# Side-chain swaps in a minibinder against gonadal protein gdl

The binder covers a largely helical surface of eumetazoan gonadal protein gdl, where hydrophobic side chains lie among charged ones. The structures and binding effects described here are all computed, not measured, and may be mistaken.

Target sequence, possibly one domain of the protein: MDIANPTPQDLQAKLYFLMEQLQHMAGELPPKYQMRLPYELLSGLANSLLNDTIFEIVKGLMEIQHVTEKHLFQQRLQLLNQQKIECQEALSATVVDDKLNSIKAALFKKHKEELKEMDMKLVLQLDQKVADQQSILEKAGVPGFYVTNNPVEIQVQMRLCDFIIRLSKMDIPA

Starting binder: DSDSDSDSDSDSDNEEEAEKAALKYARLYRLFEKNGPEDAEEVYEDGISEIADYLGDPEEARELFEEYLQ

A model of the two together, with the target as the first chain:
């Protein structure tokens, strides 16, 4: 397989294209996020994207995120199925109409609390996944990534990942 | 001693808590969006309600939440 070696002009064209797109995408964001994406950060990111390694890393992280979300949702579905069976068994064992209403009310309250607890557990697992992704990208040397729990900083990082994914779908020169 | 701790920090704390709530509910919304649309709708309404408790304005809460849903 013959791959043409990029010339300095090819790399310069690629860098210019990446900078133009990153500045455009950053300009579409609300001001509070734009303030956290200075030219120097976007320039460093564009340089890091001149080879394809970071594109592949981010694509892999997004696939892992997708699989993780499916597994977490399946845990919630298992709880819903268990609640459905519990309801069917309790109601089939009851023949008195007055007791049926009391049993339904008690199960509704119990199941609502179980779902709240499940959803809190799901959020904690998603938080850990985000921290893992931040660590991976930081170790890969991607500008703008570090471990943080600050919601605004997390949003900026998520927007940067979105930029990288959107760039990977474009026809990039060279 | 009497002026140190209470009043000037509470608006900043509320804004931080609003951002935390927006992030939390956005994660749940995305998790449910494809496979549990009724649960996603409930999370959307619960999210706006919790954020509005911190911000004092449901429209501001909706705008903040929508930022995190993007």
């Amino acid at each position: 397989m013959d791959i043409a070696n990029p010339t300095p002009q090819d790399l310069q064209a690629k860098l210019y294209f990446l900078m133009e797109q990153l500045q455009h995408m950053a300009g579409e964001l609300p001001p509070k996020y734009q303030m956290r994406l200075p030219y120097e950060l976007l320039s460093g990111l564009a340089n890091s994207l001149l080879n394809d390694t970071i594109f592949e890393i981010v694509k892999g992280l997004m696939e892992i995120q997708h699989v993780t979300e499916k597994h977490l949702f399946q845990q919630r579905l298992q709880l819903l199925n268990q609640q459905k069976i519990e309801c069917q068994e309790a109601l089939s064992a009851t023949v008195v109409d007055d007791k049926l209403n009391s049993i339904k009310a008690a199960l509704f309250k119990k199941h609502k609390e179980e779902l709240k607890e499940m959803d809190m557990k799901l959020v904690l697992q998603l938080d850990q996944k985000v921290a893992d992704q931040q660590s991976i990208l930081e170790k890969a040397g991607v500008p703008g990534f570090y471990v943080t729990n600050n919601p605004v900083e997390i949003q900026v990082q998520m927007r940067l990942c979105d930029f990288i994914i959107r760039l990977s779908k474009m026809d990039i020169p060279a | 001693d009497s002026d140190s701790d209470s009043d000037s920090d509470s608006d900043s704390d509320n804004e931080e808590e609003a951002e935390k709530a927006a992030l939390k509910y956005a994660r749940l919304y995305r998790l449910f969006e494809k496979n549990g649309p009724e649960d996603a709708e409930e999370v959307y309404e619960d999210g706006i309600s919790e954020i509005a408790d911190y911000l004092g304005d449901p429209e501001e809460a909706r705008e903040l939440f929508e930022e995190y849903l993007q």

The 70-residue binder meets the target mainly through its first and third helices. Each variant carries swaps in the binder and is compared with its parent, the best design up to that point.

## 1. Binder positions 19, 31 and 32

With aspartate in place of Glu19, isoleucine in place of Leu31 and glutamine in place of Phe32, the predicted verdict on binding is unfavorable. The shorter Asp19 keeps the salt bridge to target Lys32 but loses Val152. Ile31 trades target Glu69 and Leu72 for Leu126, while Gln32 leaves target Phe73 and hydrogen-bonds to Asp119. Reduced hydrophobic contact may explain the decline.

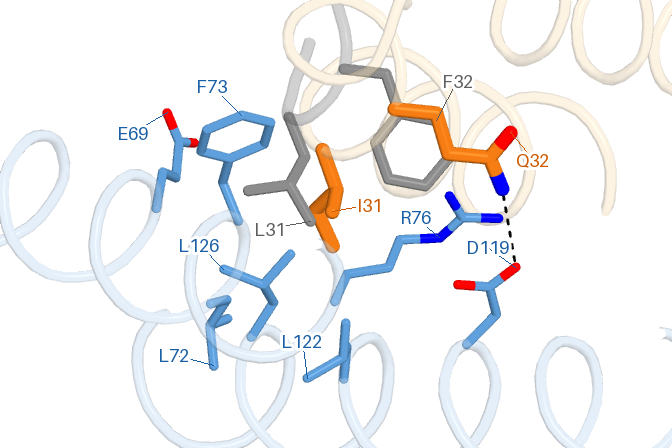
Leu31 to isoleucine and Phe32 to glutamine near target Leu72, Phe73 and Leu122, with old side chains gray, new ones orange and target residues blue. These views use one predicted model apiece and draw its polar contacts as dashes; the description keeps to bonds found in a majority of the models.

## 2. Binder positions 19 and 32

Following the introduction of lysine in place of Glu19 and glutamate in place of Phe32, the complex shows severely impaired predicted binding. No reliable pose emerges. In the parent's arrangement, Lys19 would face the like charge of target Lys32, and Glu32 would put an acid where a ring lay against target Phe73.

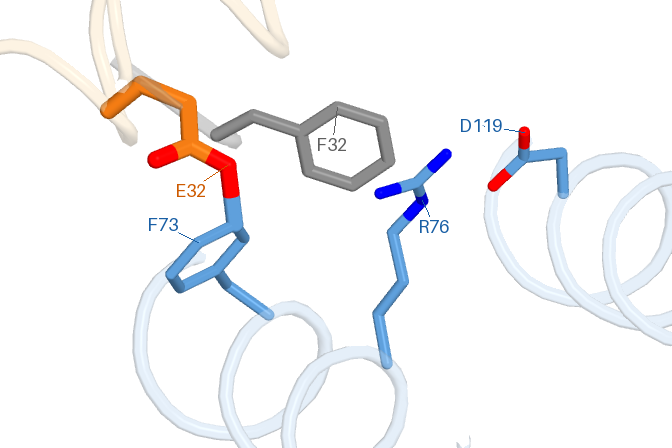
Phe32 to glutamate, with target Phe73, Arg76 and Asp119.

## 3. Binder positions 27 and 35

A variant with tyrosine in place of Arg27 and glycine in place of Asn35 is set against the parent, and its modelled binding is superior. Tyr27 replaces the salt bridge to target Asp127 with a hydrogen bond, stays against Leu126 and reaches Val130. Gly35 only grazes target Phe73. A ring with a polar tip plausibly suits this mixed patch, though neither swap is tested alone. Both carry forward.

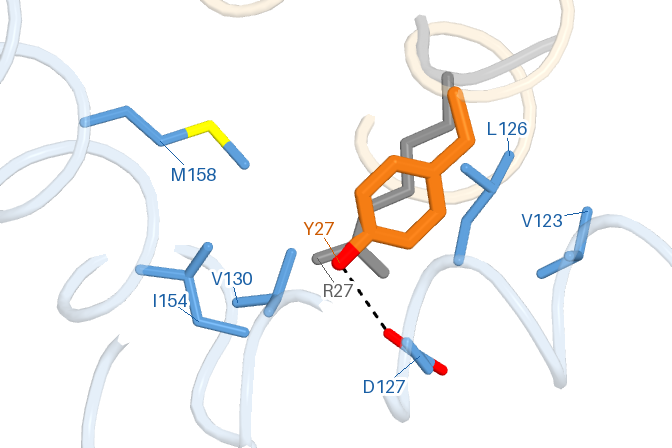
Arg27 to tyrosine, with target Leu126, Asp127 and Val130.

## 4. Binder positions 20 and 70

For leucine in place of Lys20 and threonine in place of Gln70, the computed verdict is strongly unfavorable. The old residues touch target Pro151 and Arg159, respectively, and neither replacement keeps a stable contact. These small losses do not readily explain so large a decline.

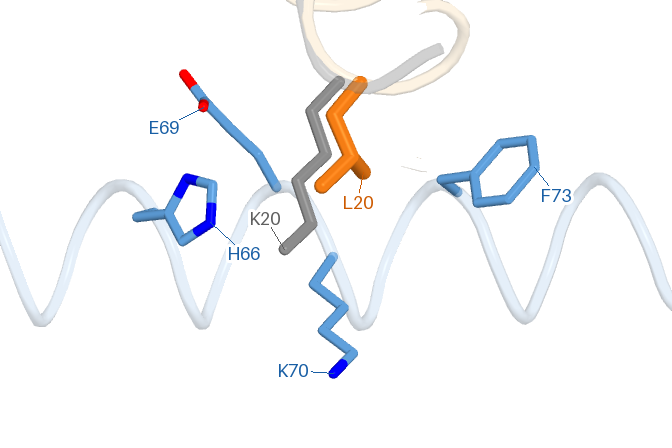
Lys20 to leucine, with the old binder overlaid on the new pose near target His66, Glu69, Lys70 and Phe73.

## 5. Binder positions 19 and 67

With tyrosine in place of Glu19 and phenylalanine in place of Glu67, the complex shows greatly impaired binding in the prediction. Its pose cannot be assigned with confidence. Both glutamates pair with target Lys32 in the parent, so the rings probably leave that charge without its partners.

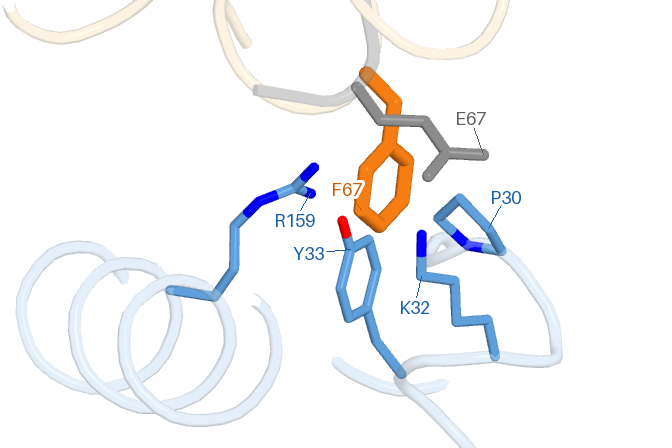
Glu67 to phenylalanine, with the variant overlaid on the earlier pose near target Pro30, Lys32, Tyr33 and Arg159.

## 6. Binder positions 24, 31 and 39

A variant with glutamate in place of Lys24, isoleucine in place of Leu31 and glutamate in place of Asp39 is predicted to be inferior to the parent. Glu24 sits near the like charge of target Asp127, which may explain why the pose shifts and binder Tyr27 loses that partner. Ile31 retains only target Glu69, and Glu39 exchanges the salt bridge to target Arg76 for a backbone hydrogen bond.

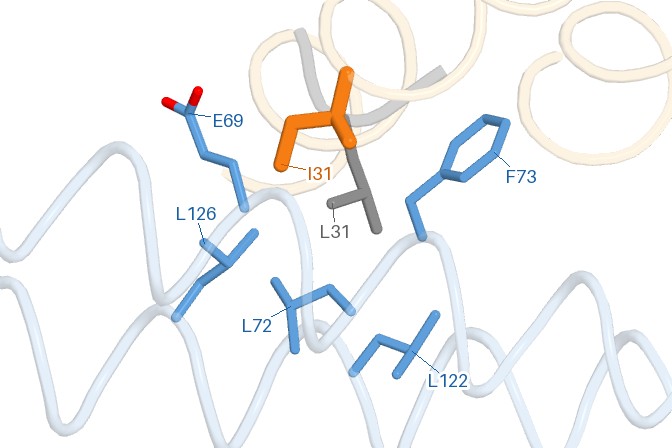
Leu31 to isoleucine, with target Glu69, Leu72, Phe73 and Leu122.

## 7. Binder positions 26, 31 and 32

For methionine in place of Ala26, isoleucine in place of Leu31 and methionine in place of Phe32, the predicted verdict is favorable. Met26 reaches target Met158, where alanine had no lasting contact. Ile31 lies among target Leu72, Phe73, Leu122 and Leu126, and Met32 stays against Phe73 and Arg76. Binder Arg30 and Lys34 engage target Glu69, while binder Asp39 loses its salt bridge.

Broader hydrophobic contact is a likely contributor, although Ile31 also appears in the earlier setbacks and no single swap can take the credit. All three enter the parent.

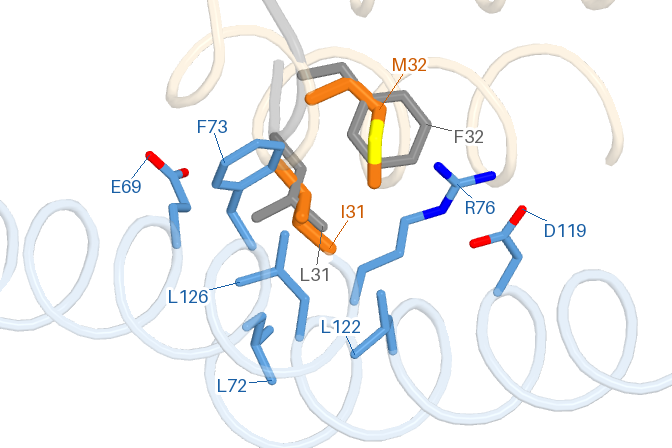
Leu31 to isoleucine and Phe32 to methionine, with target Leu72, Phe73, Arg76, Leu122 and Leu126.

## 8. Binder positions 34 and 67

With tyrosine in place of Lys34 and leucine in place of Glu67, the modelled complex shows impaired binding. Tyr34 hydrogen-bonds to the backbone of target His66, and Leu67 rests on target Pro30 and Tyr33. These contacts apparently fail to make up for the lost salt bridges to target Glu69 and Lys32.

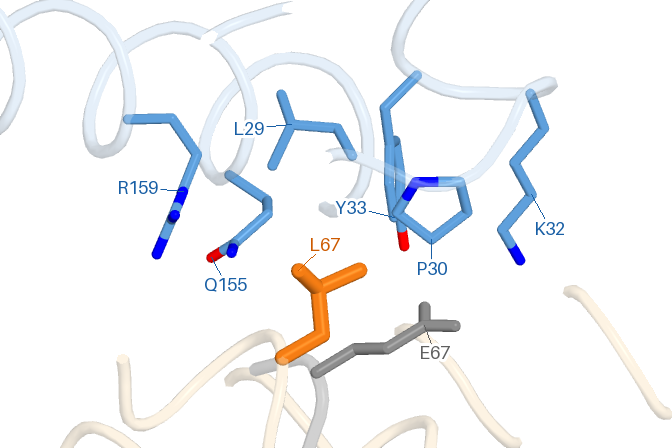
Glu67 to leucine, with target Pro30, Lys32, Tyr33 and Gln155.

## 9. Binder positions 30 and 32

A variant with asparagine in place of Arg30 and glutamine in place of Met32 is about level with the parent in predicted binding. Asn30 gives up the salt bridge to target Glu69, while Gln32 preserves contact with target Phe73 and Arg76. That bridge seems dispensable here, perhaps because binder Lys34 remains nearby. The parent is retained.

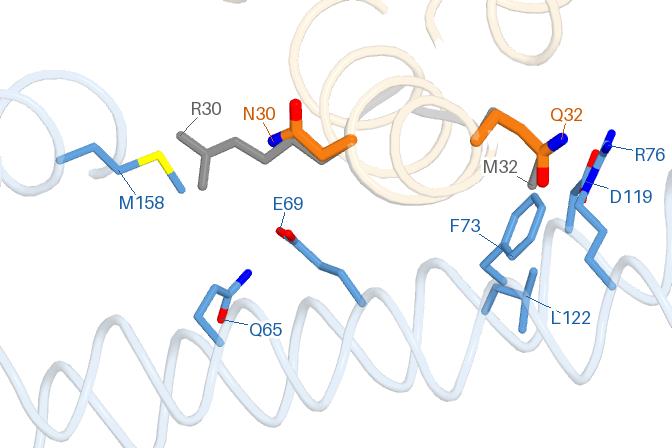
Met32 to glutamine and Arg30 to asparagine, with target Glu69, Phe73 and Arg76.

## 10. Binder positions 32, 34 and 64

For glutamate in place of Met32, glutamine in place of Lys34 and glutamate in place of Leu64, the computed verdict is unfavorable. Glu32 pairs with target Arg76 but leaves Phe73 and approaches the acidic Asp119. Gln34 loses the bridge to target Glu69, while Glu64 gains one to target Lys32. Repulsion and lost contacts may outweigh the new pairs.

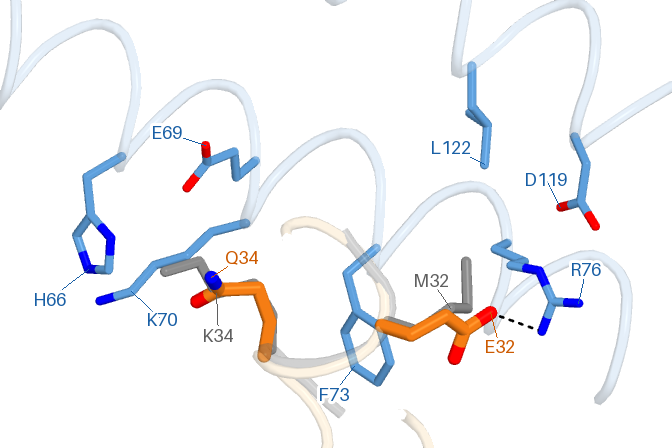
Lys34 to glutamine and Met32 to glutamate, with target Glu69, Phe73, Arg76 and Asp119.

## 11. Binder positions 19, 28 and 34

With isoleucine in place of Glu19, phenylalanine in place of Leu28 and methionine in place of Lys34, predicted binding is severely impaired. Ile19 and Met34 cannot form the salt bridges to target Lys32 and Glu69. Phe28 touches target Asp119 and Val123 as leucine did, but binder Tyr27 and Ile31 lose contacts, perhaps because its ring crowds the interface.

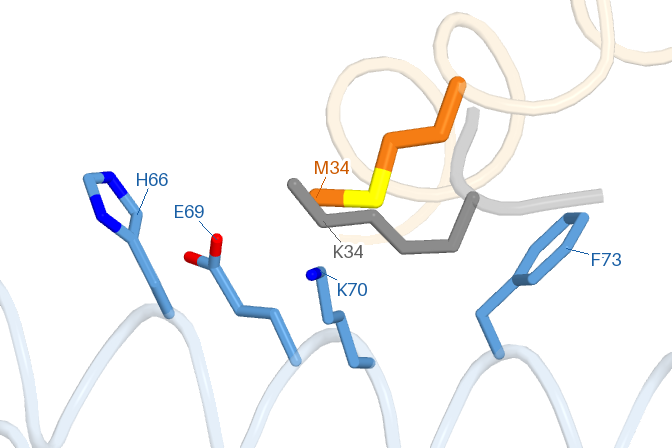
Lys34 to methionine, with target Glu69, Lys70 and Phe73.

## 12. Binder positions 30, 31 and 68

A variant with tyrosine in place of Arg30, lysine in place of Ile31 and histidine in place of Tyr68 is far inferior to the parent in computed binding. The binder adopts another pose: Lys31 pairs with target Asp127, Tyr30 moves to target Asp119, and His68 leaves target Pro151 and Gln155. The hydrophobic patch that held Ile31 probably cannot accommodate a charge.

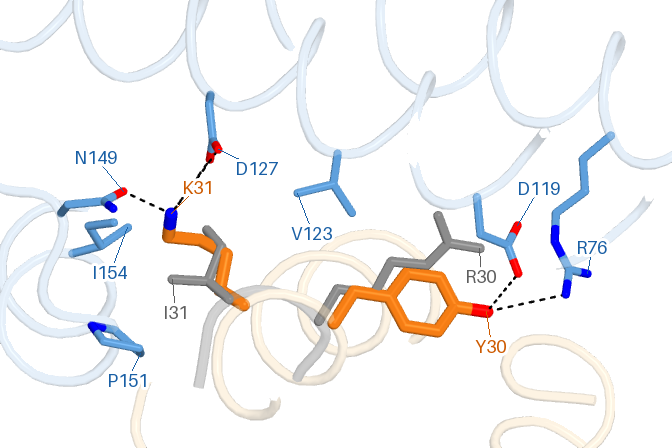
Ile31 to lysine and Arg30 to tyrosine, with the old binder overlaid on the new pose near target Asp119, Val123, Asp127 and Asn149.

## 13. Binder positions 27 and 67

For phenylalanine in place of Tyr27 and arginine in place of Glu67, the predicted verdict is strongly unfavorable. The pose changes, and Phe27, lacking the hydroxyl for target Asp127, lies against Glu69, Leu72 and Leu126. Arg67 finds no stable partner, plausibly because target Lys32 and Arg159 repel it.

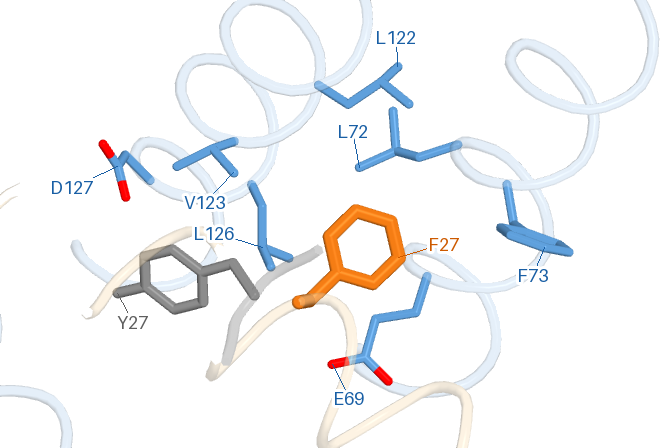
Tyr27 to phenylalanine, with target Glu69, Leu72, Leu126 and Asp127.

## 14. Binder positions 32 and 65

With histidine in place of Met32 and leucine in place of Phe65, the complex shows essentially unchanged predicted binding. His32 gives up target Phe73 but hydrogen-bonds to Arg76, possibly an even exchange. Neither residue at binder position 65 makes sustained target contact. The swaps are not kept.

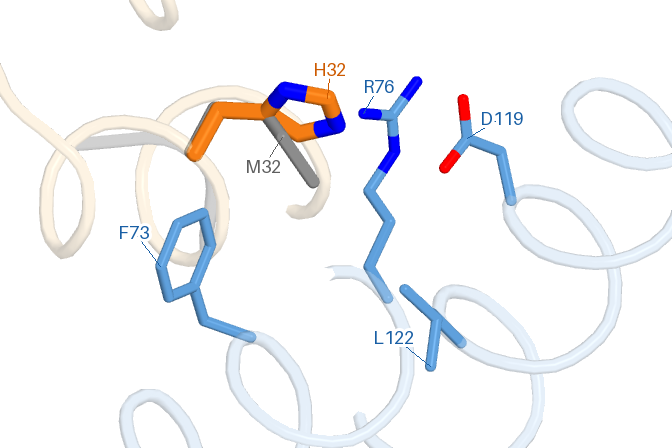
Met32 to histidine, with target Phe73 and Arg76.

## 15. Binder positions 28 and 30

A variant with arginine in place of Leu28 and glutamine in place of Arg30 is modelled as far inferior to the parent. It yields no dependable pose. Since asparagine is tolerated at binder position 30, suspicion falls on Arg28, which may be too long and polar for leucine's place against target Val123, despite the nearby Asp119.

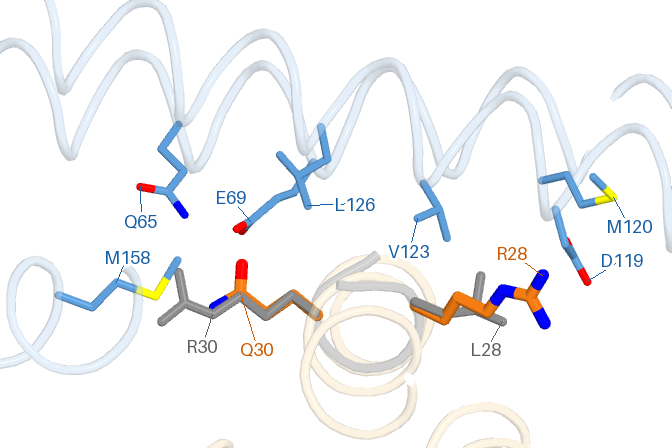
Arg30 to glutamine and Leu28 to arginine, with the variant overlaid on the earlier pose near target Glu69, Asp119 and Val123.

## 16. Binder positions 34 and 68

For isoleucine in place of Lys34 and histidine in place of Tyr68, the computed verdict is unfavorable. Ile34 still touches target Glu69, Lys70 and Phe73 but forms no salt bridge. His68 hydrogen-bonds to target Gln155 yet no longer covers Pro151. Either loss could be responsible.

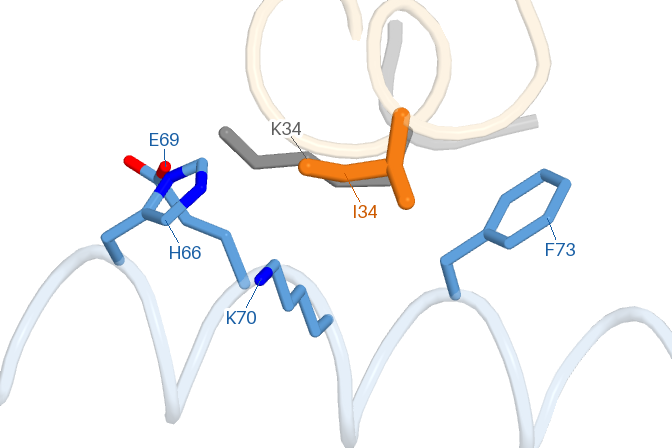
Lys34 to isoleucine, with target Glu69, Lys70 and Phe73.

## 17. Binder positions 20 and 39

With methionine in place of Lys20 and tryptophan in place of Asp39, modelled binding is about the same. Met20 settles against target Pro151, and Trp39, in the second helix, spreads over target Phe73, Leu77 and Leu80. The contacts do not explain why this added hydrophobic surface brings no gain. The parent stands.

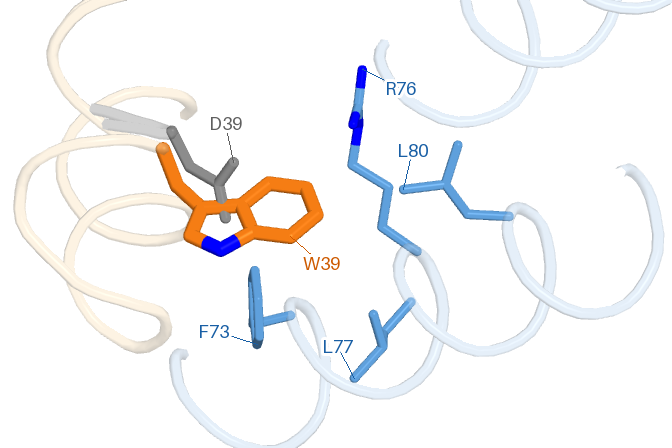
Asp39 to tryptophan, with target Phe73, Leu77 and Leu80.

## 18. Binder positions 30 and 68

A variant with lysine in place of Arg30 and leucine in place of Tyr68 is inferior to the parent in predicted binding. Lys30 touches target Glu69 without a salt bridge, and Leu68 keeps target Gln155 but loses Pro151. The pose shifts, and binder Glu67 parts from target Lys32, suggesting that the tyrosine ring helps seat the third helix.

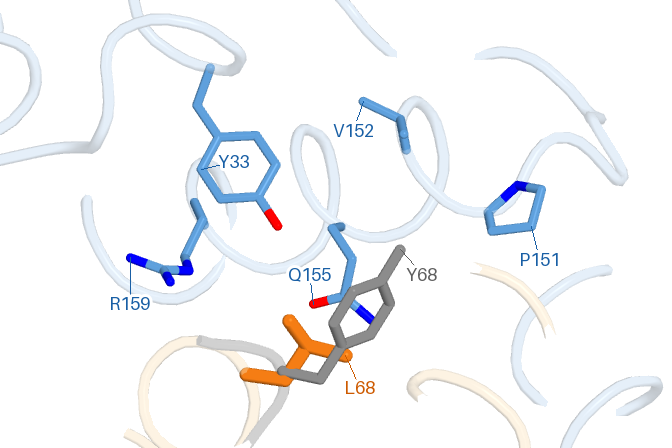
Tyr68 to leucine, with target Pro151, Gln155 and Arg159.

## What the predictions favor on this target

The best design overall is variant 7, carrying Met26, Tyr27, Ile31, Met32 and Gly35. Its predicted binding is far better than that of the start, and its interface is modelled with confidence.

Final binder: DSDSDSDSDSDSDNEEEAEKAALKYMYLYRIMEKGGPEDAEEVYEDGISEIADYLGDPEEARELFEEYLQ

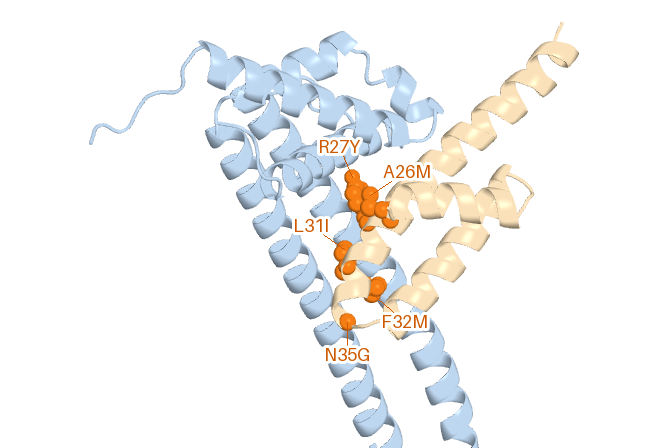
The final complex, with the target pale blue, the binder pale orange and side chains that differ from the start as orange spheres.

Because the swaps come in groups, preferences at single positions are inferences. The predictions favor a hydrophobic face on the binder's first helix: Leu23 against target Pro151 and Ile154, Met26 against Met158, Leu28 against Val123, and an aliphatic residue at 31 among Leu72, Phe73, Leu122 and Leu126. Binder position 27 suits tyrosine, whose ring covers target Leu126 and Val130 while its hydroxyl reaches Asp127.

Around this face, the models prefer binder Glu19 and Glu67 beside target Lys32, binder Lys34 beside target Glu69, and binder Tyr68 over target Pro151 and Gln155. Binder position 32 accepts methionine, glutamine or histidine, and positions 30 and 39 allow some latitude.

The predictions argue against removing the binder's charges at 19, 34 and 67, placing acids at 24 or 32 near the target's aspartates, putting positive charges at 28 or 31, and shrinking the side chain at 68.